Minibinder variants against a CdiA-CT RNase A domain-containing protein

The target was the bacterial CdiA-CT RNase A domain-containing protein from Nocardiopsaceae bacterium YIM 96095.

Target sequence: MGGHTLDRHVGKDVEWLRRRAERDDLPQASSFTDQRTAEIAISNSLARNQNRIDNWINDADDAGQLVISKDPAGGNVGPIVRRDGSVKDGRKVTIVLRKDPNSDTGYRVHTAYPDK

Starting binder, the first template: ENIFNINITLSEKNKLGIQKIKVTITYEVDGEERTFRDTILMYVDEDEDDEDFFETLFYAVYDELGEDDGDFLQENYDEFYNEMYEAFKRAKQ

In silico complex, binder last:
């Protein structure tokens, strides 16, 4: 697991997320409860979407990233703080993949976070 | 004159439920013109809500562009958000 996920989306509590959403003027900020939760949620989503990932990797078009948006996680994987101040349970995961010819799989997880 | 000149194009969904988005953003920081380009394949597992789709797209672009020009984006957030939203609406027509 690499990219922005650990820095921004793992182990952050509601106060941190609220400050980030305010600091960066984001529509929301969210975090997996911990690294283990993140790894399980991400791994399960990648497995469920392997056909889409394979087609994207082999696509002749120059699409540098694939976003798997709001994929069900099977439970609460961490909090979401919305810009309006509300807090929701993240029961879905959003994953941003980027092509990476230097990796064994041809891609890397750029970022991932709980979603509603 | 707009601070950000944004063009977004959206494909129709393919057989795997994936939609291709091309984003081009031109802006100026300290007198230097900058161009951001990205092509994104977007999959949403269920029926897409335009608002949810836009929020996902906005977050992906904002996060990526913010790696280089995050302070400029924060200073001009409302304009960036509005221009992104207007470009998205034009693309969805």
């Amino acid at each position: 697991m690499g990219g922005h996920t650990l820095d921004r989306h793992v182990g952050k509590d509601v106060e941190w997320l609220r400050r980030r959403a305010e600091r960066d003027d984001l529509p929301q900020a969210s975090s997996f409860t911990d690294q283990r939760t993140a790894e399980i949620a991400i791994s399960n989503s990648l497995a469920r979407n392997q056909n889409r990932i394979d087609n994207w990797i082999n696509d002749a078009d120059d699409a540098g990233q694939l976003v798997i948006s709001k994929d069900p996680a099977g439970g609460n994987v961490g909090p979401i703080v919305r810009r309006d101040g509300s807090v929701k349970d993240g029961r879905k995961v959003t994953i941003v993949l980027r092509k990476d010819p230097n990796s064994d799989t041809g891609y890397r997880v750029h970022t991932a976070y709980p979603d509603k | 004159e707009n601070i950000f000149n944004i063009n977004i194009t959206l494909s129709e969904k393919n057989k795997l439920g994936i939609q291709k988005i091309k984003v081009t953003i031109t802006y100026e920081v300290d007198g230097e013109e900058r161009t951001f380009r990205d092509t994104i394949l977007m999959y949403v597992d269920e029926d897409e809500d335009d608002e949810d789709f836009f929020e996902t797209l906005f977050y992906a672009v904002y996060d990526e562009l913010g790696e280089d020009d995050g302070d400029f984006l924060q200073e001009n957030y409302d304009e960036f958000y509005n221009e992104m939203y207007e470009a998205f609406k034009r693309a969805k027509q």

All structures and effects reported here came from computed predictions of the interface, not from measurements.

1. Checked the binder substitutions Thr56Asp/Gln74Asp in silico; they looked like a large predicted downgrade. In the binder's first helix, Thr56 had hydrogen-bonded to target Ser69, and in its second, Gln74 had bonded to target Asp24 and the Arg23 backbone. The variant could not be placed reliably, so repulsion between the new Asp74 and target Asp24 was only a possible cause. The template was kept.

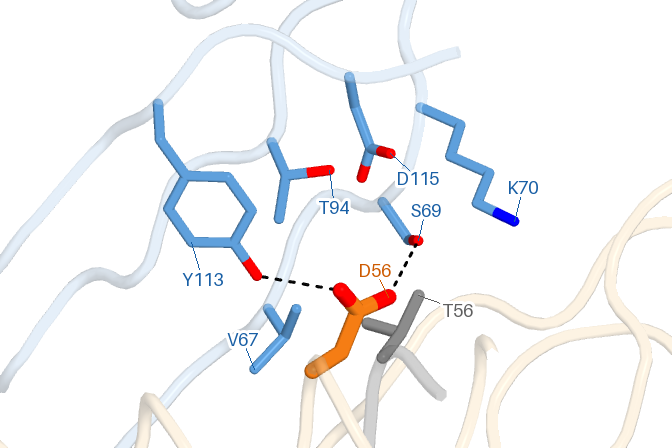
Thr56Asp near target Ser69 and Lys70, with the old side chain gray, the new one orange and target residues blue. The close-ups each come from a single predicted structure, whose polar contacts are dashed; the text goes by what most predictions agree on, which may be fewer bonds.

2. Leu41Ile/Phe58Tyr was expected to leave binding about as it was. In the binder's third strand, Ile41 kept the backbone hydrogen bonds to target Gln65 and Val67 but traded contact with Trp56 and Ala63 for Asp62 and Gly64. The added hydroxyl of binder Tyr58 reached the target Asp25 backbone. The pose shifted, and losses at target Arg52 may have offset any gain. Neither substitution was retained.

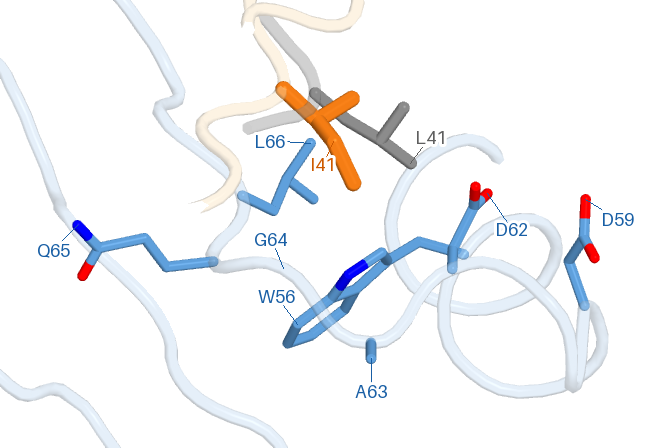
Leu41Ile among target Trp56, Asp62, Gly64 and Leu66.

3. Scoring Asp38Asn/Leu41Arg suggested much poorer predicted binding. Binder Asp38 had hydrogen-bonded to target Gln65, while Leu41 lay against target Trp56, Ala63 and Leu66. A charged arginine may have suited that nonpolar patch badly, but no dependable pose emerged and the two effects could not be separated. The template stood.

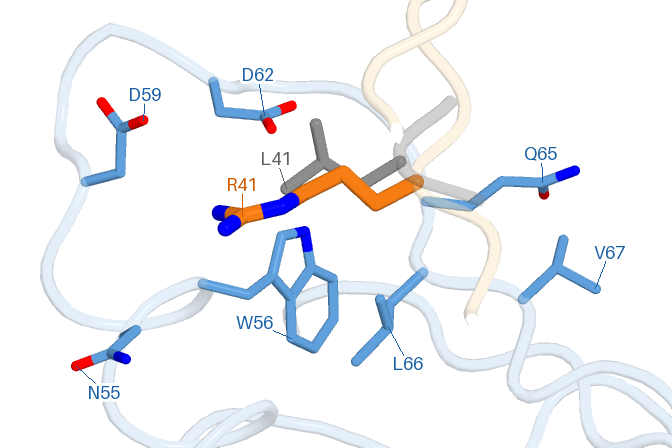
Leu41Arg near target Trp56, Asp59 and Leu66.

4. Checked Asp38Phe/Tyr43Phe in silico; the pair looked like a predicted upgrade and entered the template. Both third-strand positions gave up a side-chain hydrogen bond: Phe38 had no stable contact in place of the bond to target Gln65, and Phe43 rested on target Arg52 without bonding to it. Backbone pairing with target Val67 and Ser69 survived, and binder Glu48 gained contact with target Lys70. These contacts did not readily explain the improvement.

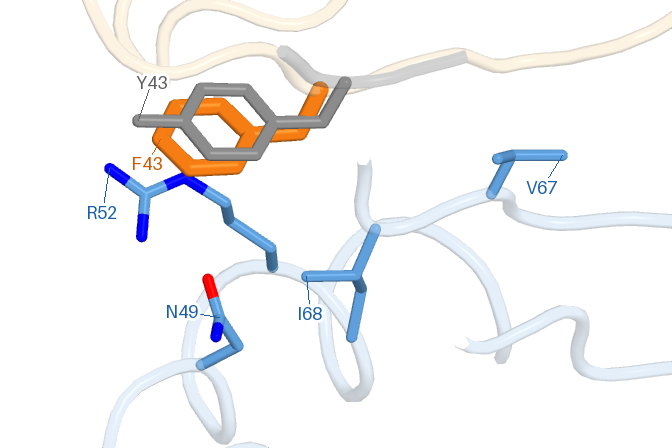
Tyr43Phe beside target Asn49, Arg52, Val67 and Ile68.

5. Asp52Tyr was expected to make little difference to binding. This first-helix position lost its salt bridge to target Lys70, but the tyrosine still lay against that lysine and hydrogen-bonded to target Lys116. One polar interaction plausibly paid for the other, and the template kept aspartate.

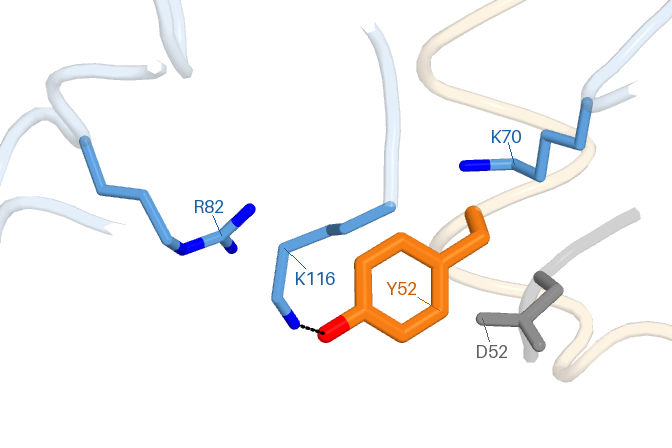
Asp52Tyr with target Lys70, Arg82 and Lys116.

6. Scoring Glu48Asp/Tyr62Phe suggested essentially unchanged predicted binding. Binder loop residue 48 exchanged a hydrogen bond to target Ser69 for a salt bridge to Lys70. Lacking a hydroxyl, binder Phe62 lost the bond to the target Asp25 backbone but stayed against Leu26, so the ring may have been the more useful part. The pair was dropped.

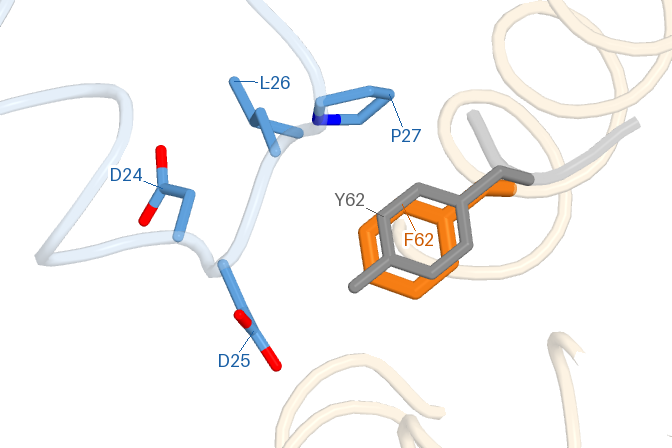
Tyr62Phe alongside target Asp24, Asp25, Leu26 and Pro27.

7. Checked Glu67Arg in silico; the prediction looked like a wash. Binder Glu67 had only grazed target Arg98 and His110. The longer arginine hydrogen-bonded to His110 but brought its positive charge near Arg98, and these effects may have cancelled. The template was unchanged.

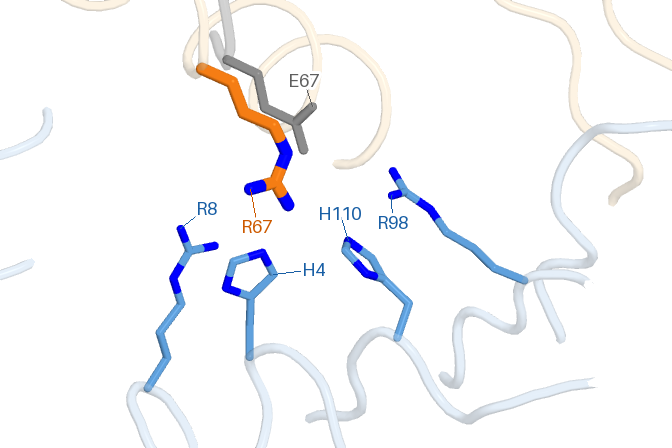
Glu67Arg near target His4, Arg8, Arg98 and His110.

8. Glu55Thr was expected to leave binding much the same. Binder Glu55 had formed salt bridges from the first helix to target Lys70 and Arg82, whereas the short, neutral threonine found no lasting partner. Either those bridges were worth little, or changes elsewhere compensated, including a new backbone bond between binder Thr39 and target Gln65. Glu55 stayed.

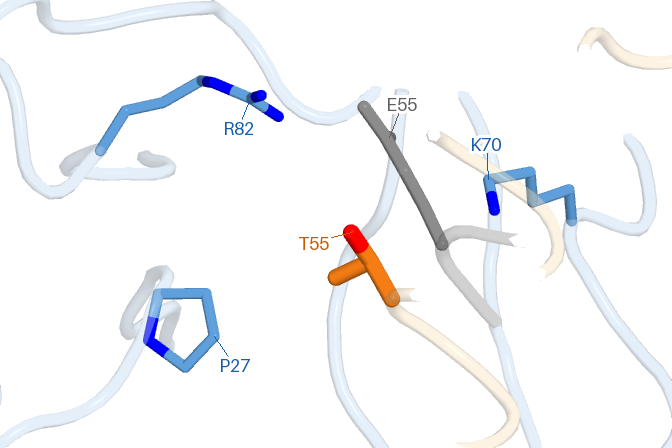
Glu55Thr with target Pro27, Lys70 and Arg82.

9. Scoring Tyr59Ala/Gln74Glu suggested no real change in predicted binding. Binder Ala59 gave up nearly all of the ring's contact with target Pro27, Gln28 and Tyr113, and Glu74 only skimmed target Arg23, Asp24 and Asp25. A new salt bridge from binder Glu46 to target Lys92 and a hydrogen bond from binder Asp63 to target His110 may have made up the difference. The pair was not adopted.

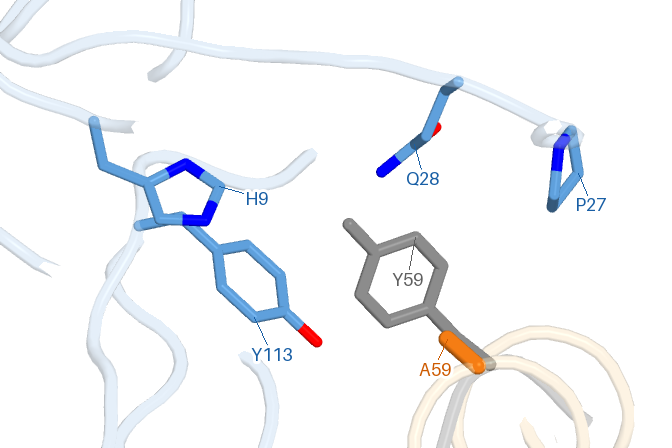
Tyr59Ala beside target Pro27, Gln28 and Tyr113.

10. Checked Glu48Asp alone in silico; it looked like a predicted wash. The shorter side chain kept its charge but hardly reached target Ser69 and Lys70, both of which glutamate had contacted. Side-chain length therefore seemed unimportant at this loop position, and the template retained Glu48.

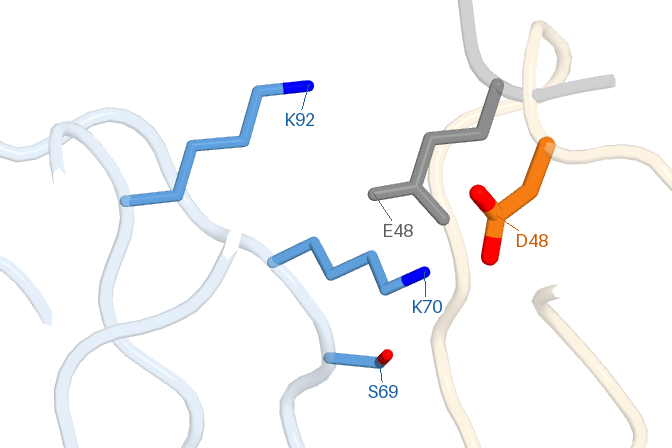
Glu48Asp near target Ser69, Lys70 and Lys92.

11. Glu64Leu was expected to improve binding and was carried forward. In the binder's first helix, glutamate had only brushed target Gln65 and Arg98, while leucine settled on target Val96, probably a better match for a nonpolar side chain. The pose also moved, sliding the strand pairing by two residues. Binder Arg37 and Thr39 now made backbone bonds with target Gln65, and binder Leu41 paired with target Val67 and Ser69. Binder Leu16 lost its hold on target Arg52 and Asn55.

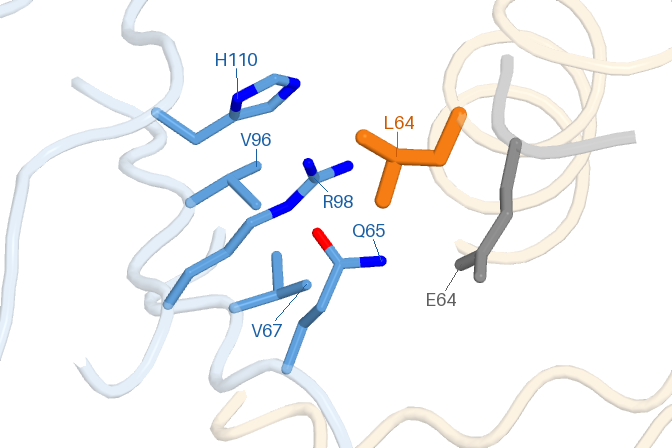
Glu64Leu among target Gln65, Val96, Arg98 and His110.

12. Scoring Glu48Gln/Glu55Ala suggested far poorer predicted binding. Neutral Gln48 lost the binder loop's salt bridge to target Lys70, while position 55 had no stable contact before or after. Since aspartate at 48 and threonine at 55 had been tolerated in the earlier pose, the lost charge at 48 was the likelier cause, though it was not isolated. Both glutamates were kept.

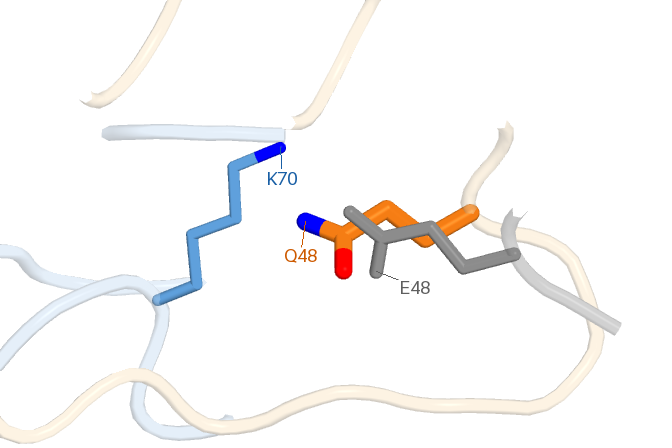
Glu48Gln with target Lys70.

13. Checked Ile18Ala/Phe38Val in silico; the prediction was a large downgrade. In the binder's second strand, Ala18 no longer reached target Arg52, and in the third, Val38 scarcely met target Gln65, on which the template's phenylalanine now rested. The pose shifted, and binder Arg37 and Thr39 lost their backbone bonds to that glutamine. Bulk at one or both positions may have supported the strand pairing. The template stood.

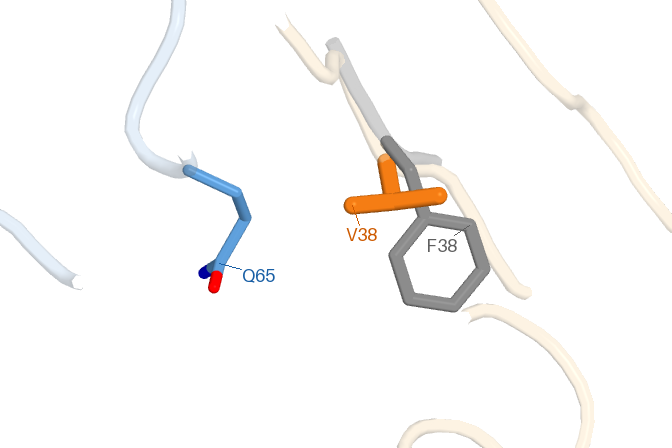
Phe38Val beside target Gln65, with the old binder overlaid on the new pose.

14. Leu41Glu was expected to strengthen binding and joined the template. Binder Glu41 kept the backbone bonds to target Val67 and Ser69 and the contact with Arg52, but no longer touched Leu66. In the template's pose this position lay beside a positive side chain, so a favorable charge environment was a reasonable explanation, although no salt bridge was seen.

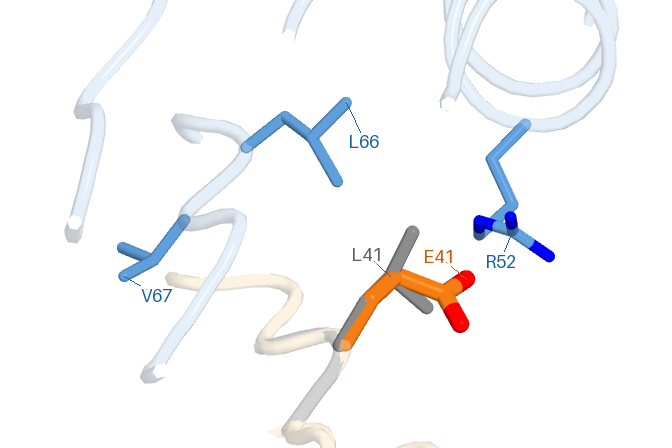
Leu41Glu near target Arg52, Leu66 and Val67.

15. Scoring Glu41Arg/Met42Thr suggested much weaker predicted binding. Binder Arg41 left target Arg52 for Trp56, Leu66 and a salt bridge with Asp59, while binder residue 42 moved from target Ser69 to Val67. The strand had slipped back to its original pairing, and binder Lys22 lost its salt bridge to target Asp62. The new contacts apparently did not repay these losses, and the variant was discarded.

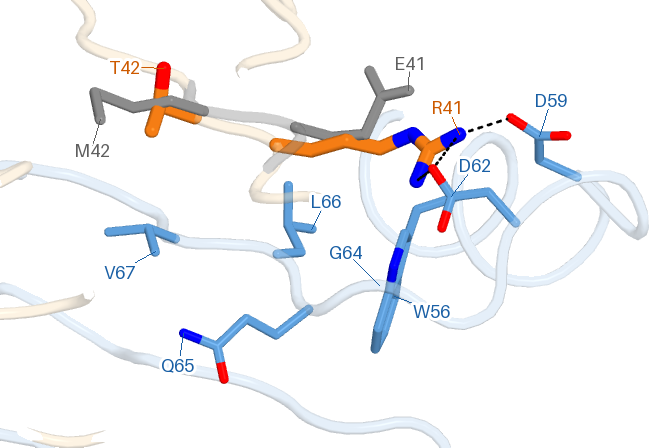
Glu41Arg/Met42Thr near target Trp56, Asp59, Leu66 and Val67, with the old binder overlaid on the new pose.

16. Checked Glu41Lys in silico; it looked like a predicted downgrade. Despite salt bridges from binder Lys41 to target Asp59 and Asp61, the result was again the original pairing, without the backbone bond from binder Arg37 to target Gln65. This single substitution suggested that a positive charge at 41 was enough to move the strand, perhaps repelled by target Arg52 and drawn toward the acidic residues. Glu41 stayed.

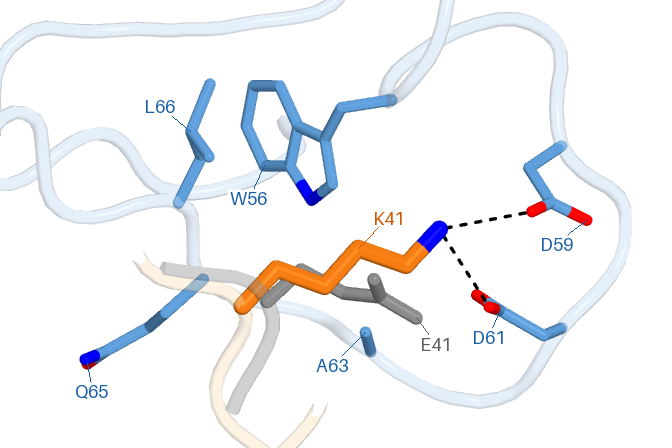
Glu41Lys near target Trp56, Asp59 and Asp61, with the old binder overlaid on the new pose.

17. Tyr59Met/Gln74Asn was expected to weaken binding greatly. Binder Met59 still lay on target Pro27 and Gln28 but lost the aromatic contact with Tyr113. The binder's shorter Asn74 lost the bond to the target Asp24 backbone and only grazed Asp25. Similar losses had been tolerated in variant 9, so they were not a full explanation; that variant's different template or compensating contacts may have mattered. Neither substitution was kept.

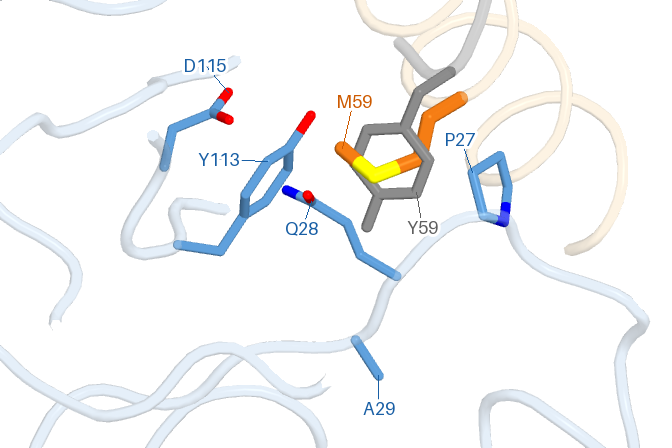
Tyr59Met beside target Pro27, Gln28 and Tyr113.

18. Scoring Leu16Glu/Leu64Arg suggested better predicted binding, and both entered the template. In a binder loop, Glu16 turned a marginal contact with target Arg52 into a salt bridge. Binder Arg64 left target Val96 to lie against Gln65 and His110, hydrogen-bonding to the glutamine despite the nearby like charge of target Arg98. Either substitution could have supplied the gain, but position 64 evidently did not have to remain nonpolar.

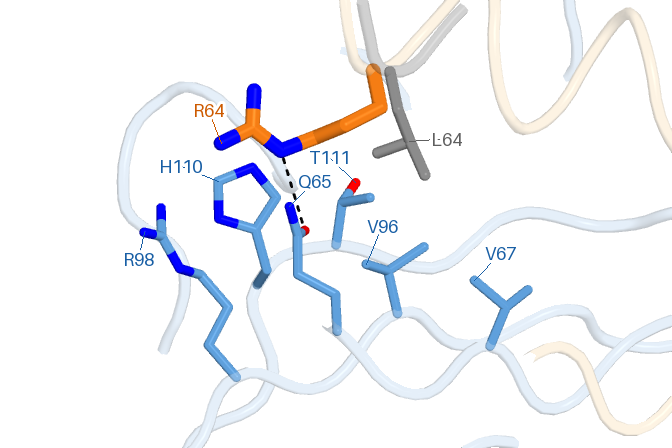
Leu64Arg among target Gln65, Val96, Arg98 and His110.

19. Checked Thr39Val/Ile40Leu in silico; the pair looked like a large predicted downgrade. Binder Val39 kept its backbone pairing but lacked the hydroxyl that had bonded to target Asp62. Binder Leu40 still touched target Val67, although leucine generally favors strands less than isoleucine does. Binder Arg37 and Asp63 also lost their links to target Gln65 and Arg8, respectively. A new salt bridge from binder Glu41 to target Arg52 apparently could not compensate. Neither substitution could be singled out, and the template was kept.

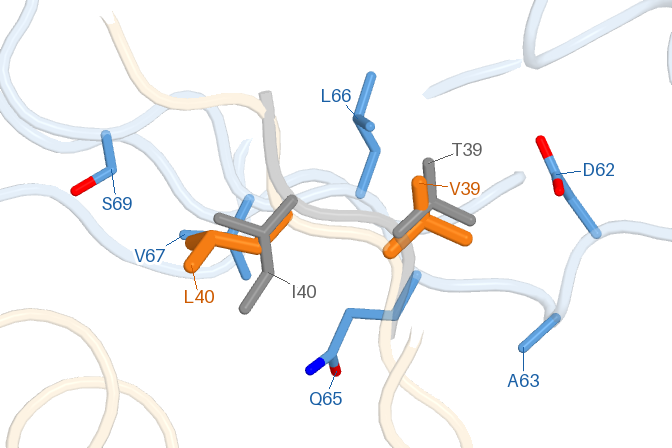
Thr39Val/Ile40Leu along target Asp62, Gln65, Leu66 and Val67.

The best design was variant 18, which carried Leu16Glu/Asp38Phe/Leu41Glu/Tyr43Phe/Glu64Arg relative to the start. It was predicted to bind far better than the starting binder, with a confidently modelled interface.

Final sequence: ENIFNINITLSEKNKEGIQKIKVTITYEVDGEERTFRFTIEMFVDEDEDDEDFFETLFYAVYDRLGEDDGDFLQENYDEFYNEMYEAFKRAKQ

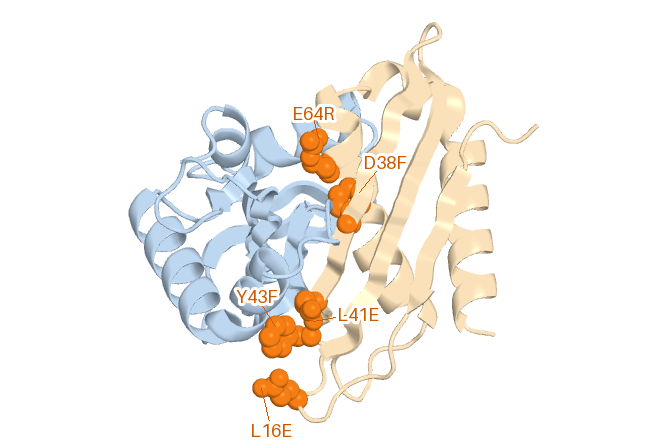
The whole final complex, with the target pale blue, the binder pale orange and side chains that differ from the start as orange spheres.

The predictions favored a binder whose third strand paired with target Gln65, Val67 and Ser69 through the backbones of residues 37, 39, 41 and 43. Along that strand, the preferred combination was phenylalanine at 38 and 43, threonine at 39 to hydrogen-bond with target Asp62, and isoleucine at 40. Around target Arg52, they favored acidic binder residues at 16 and 41 and the bulk of Ile18, although only position 41 was tested alone.

Beyond the strand, the favored binder kept an acid at 48 for target Lys70, tyrosine at 59 against target Pro27 and Tyr113, and glutamine at 74 by target Asp24. At binder position 64, leucine was preferred to glutamate, and arginine served well together with Glu16. Binder positions 52, 55, 58, 62 and 67 tolerated changes in the earlier pose without benefiting. The predictions argued most directly against a positive charge at 41 and, on the evidence of paired substitutions, against neutralizing 48, shrinking 18 and 38, disturbing 39 and 40, placing aspartates at 56 and 74, or combining Met59 with Asn74.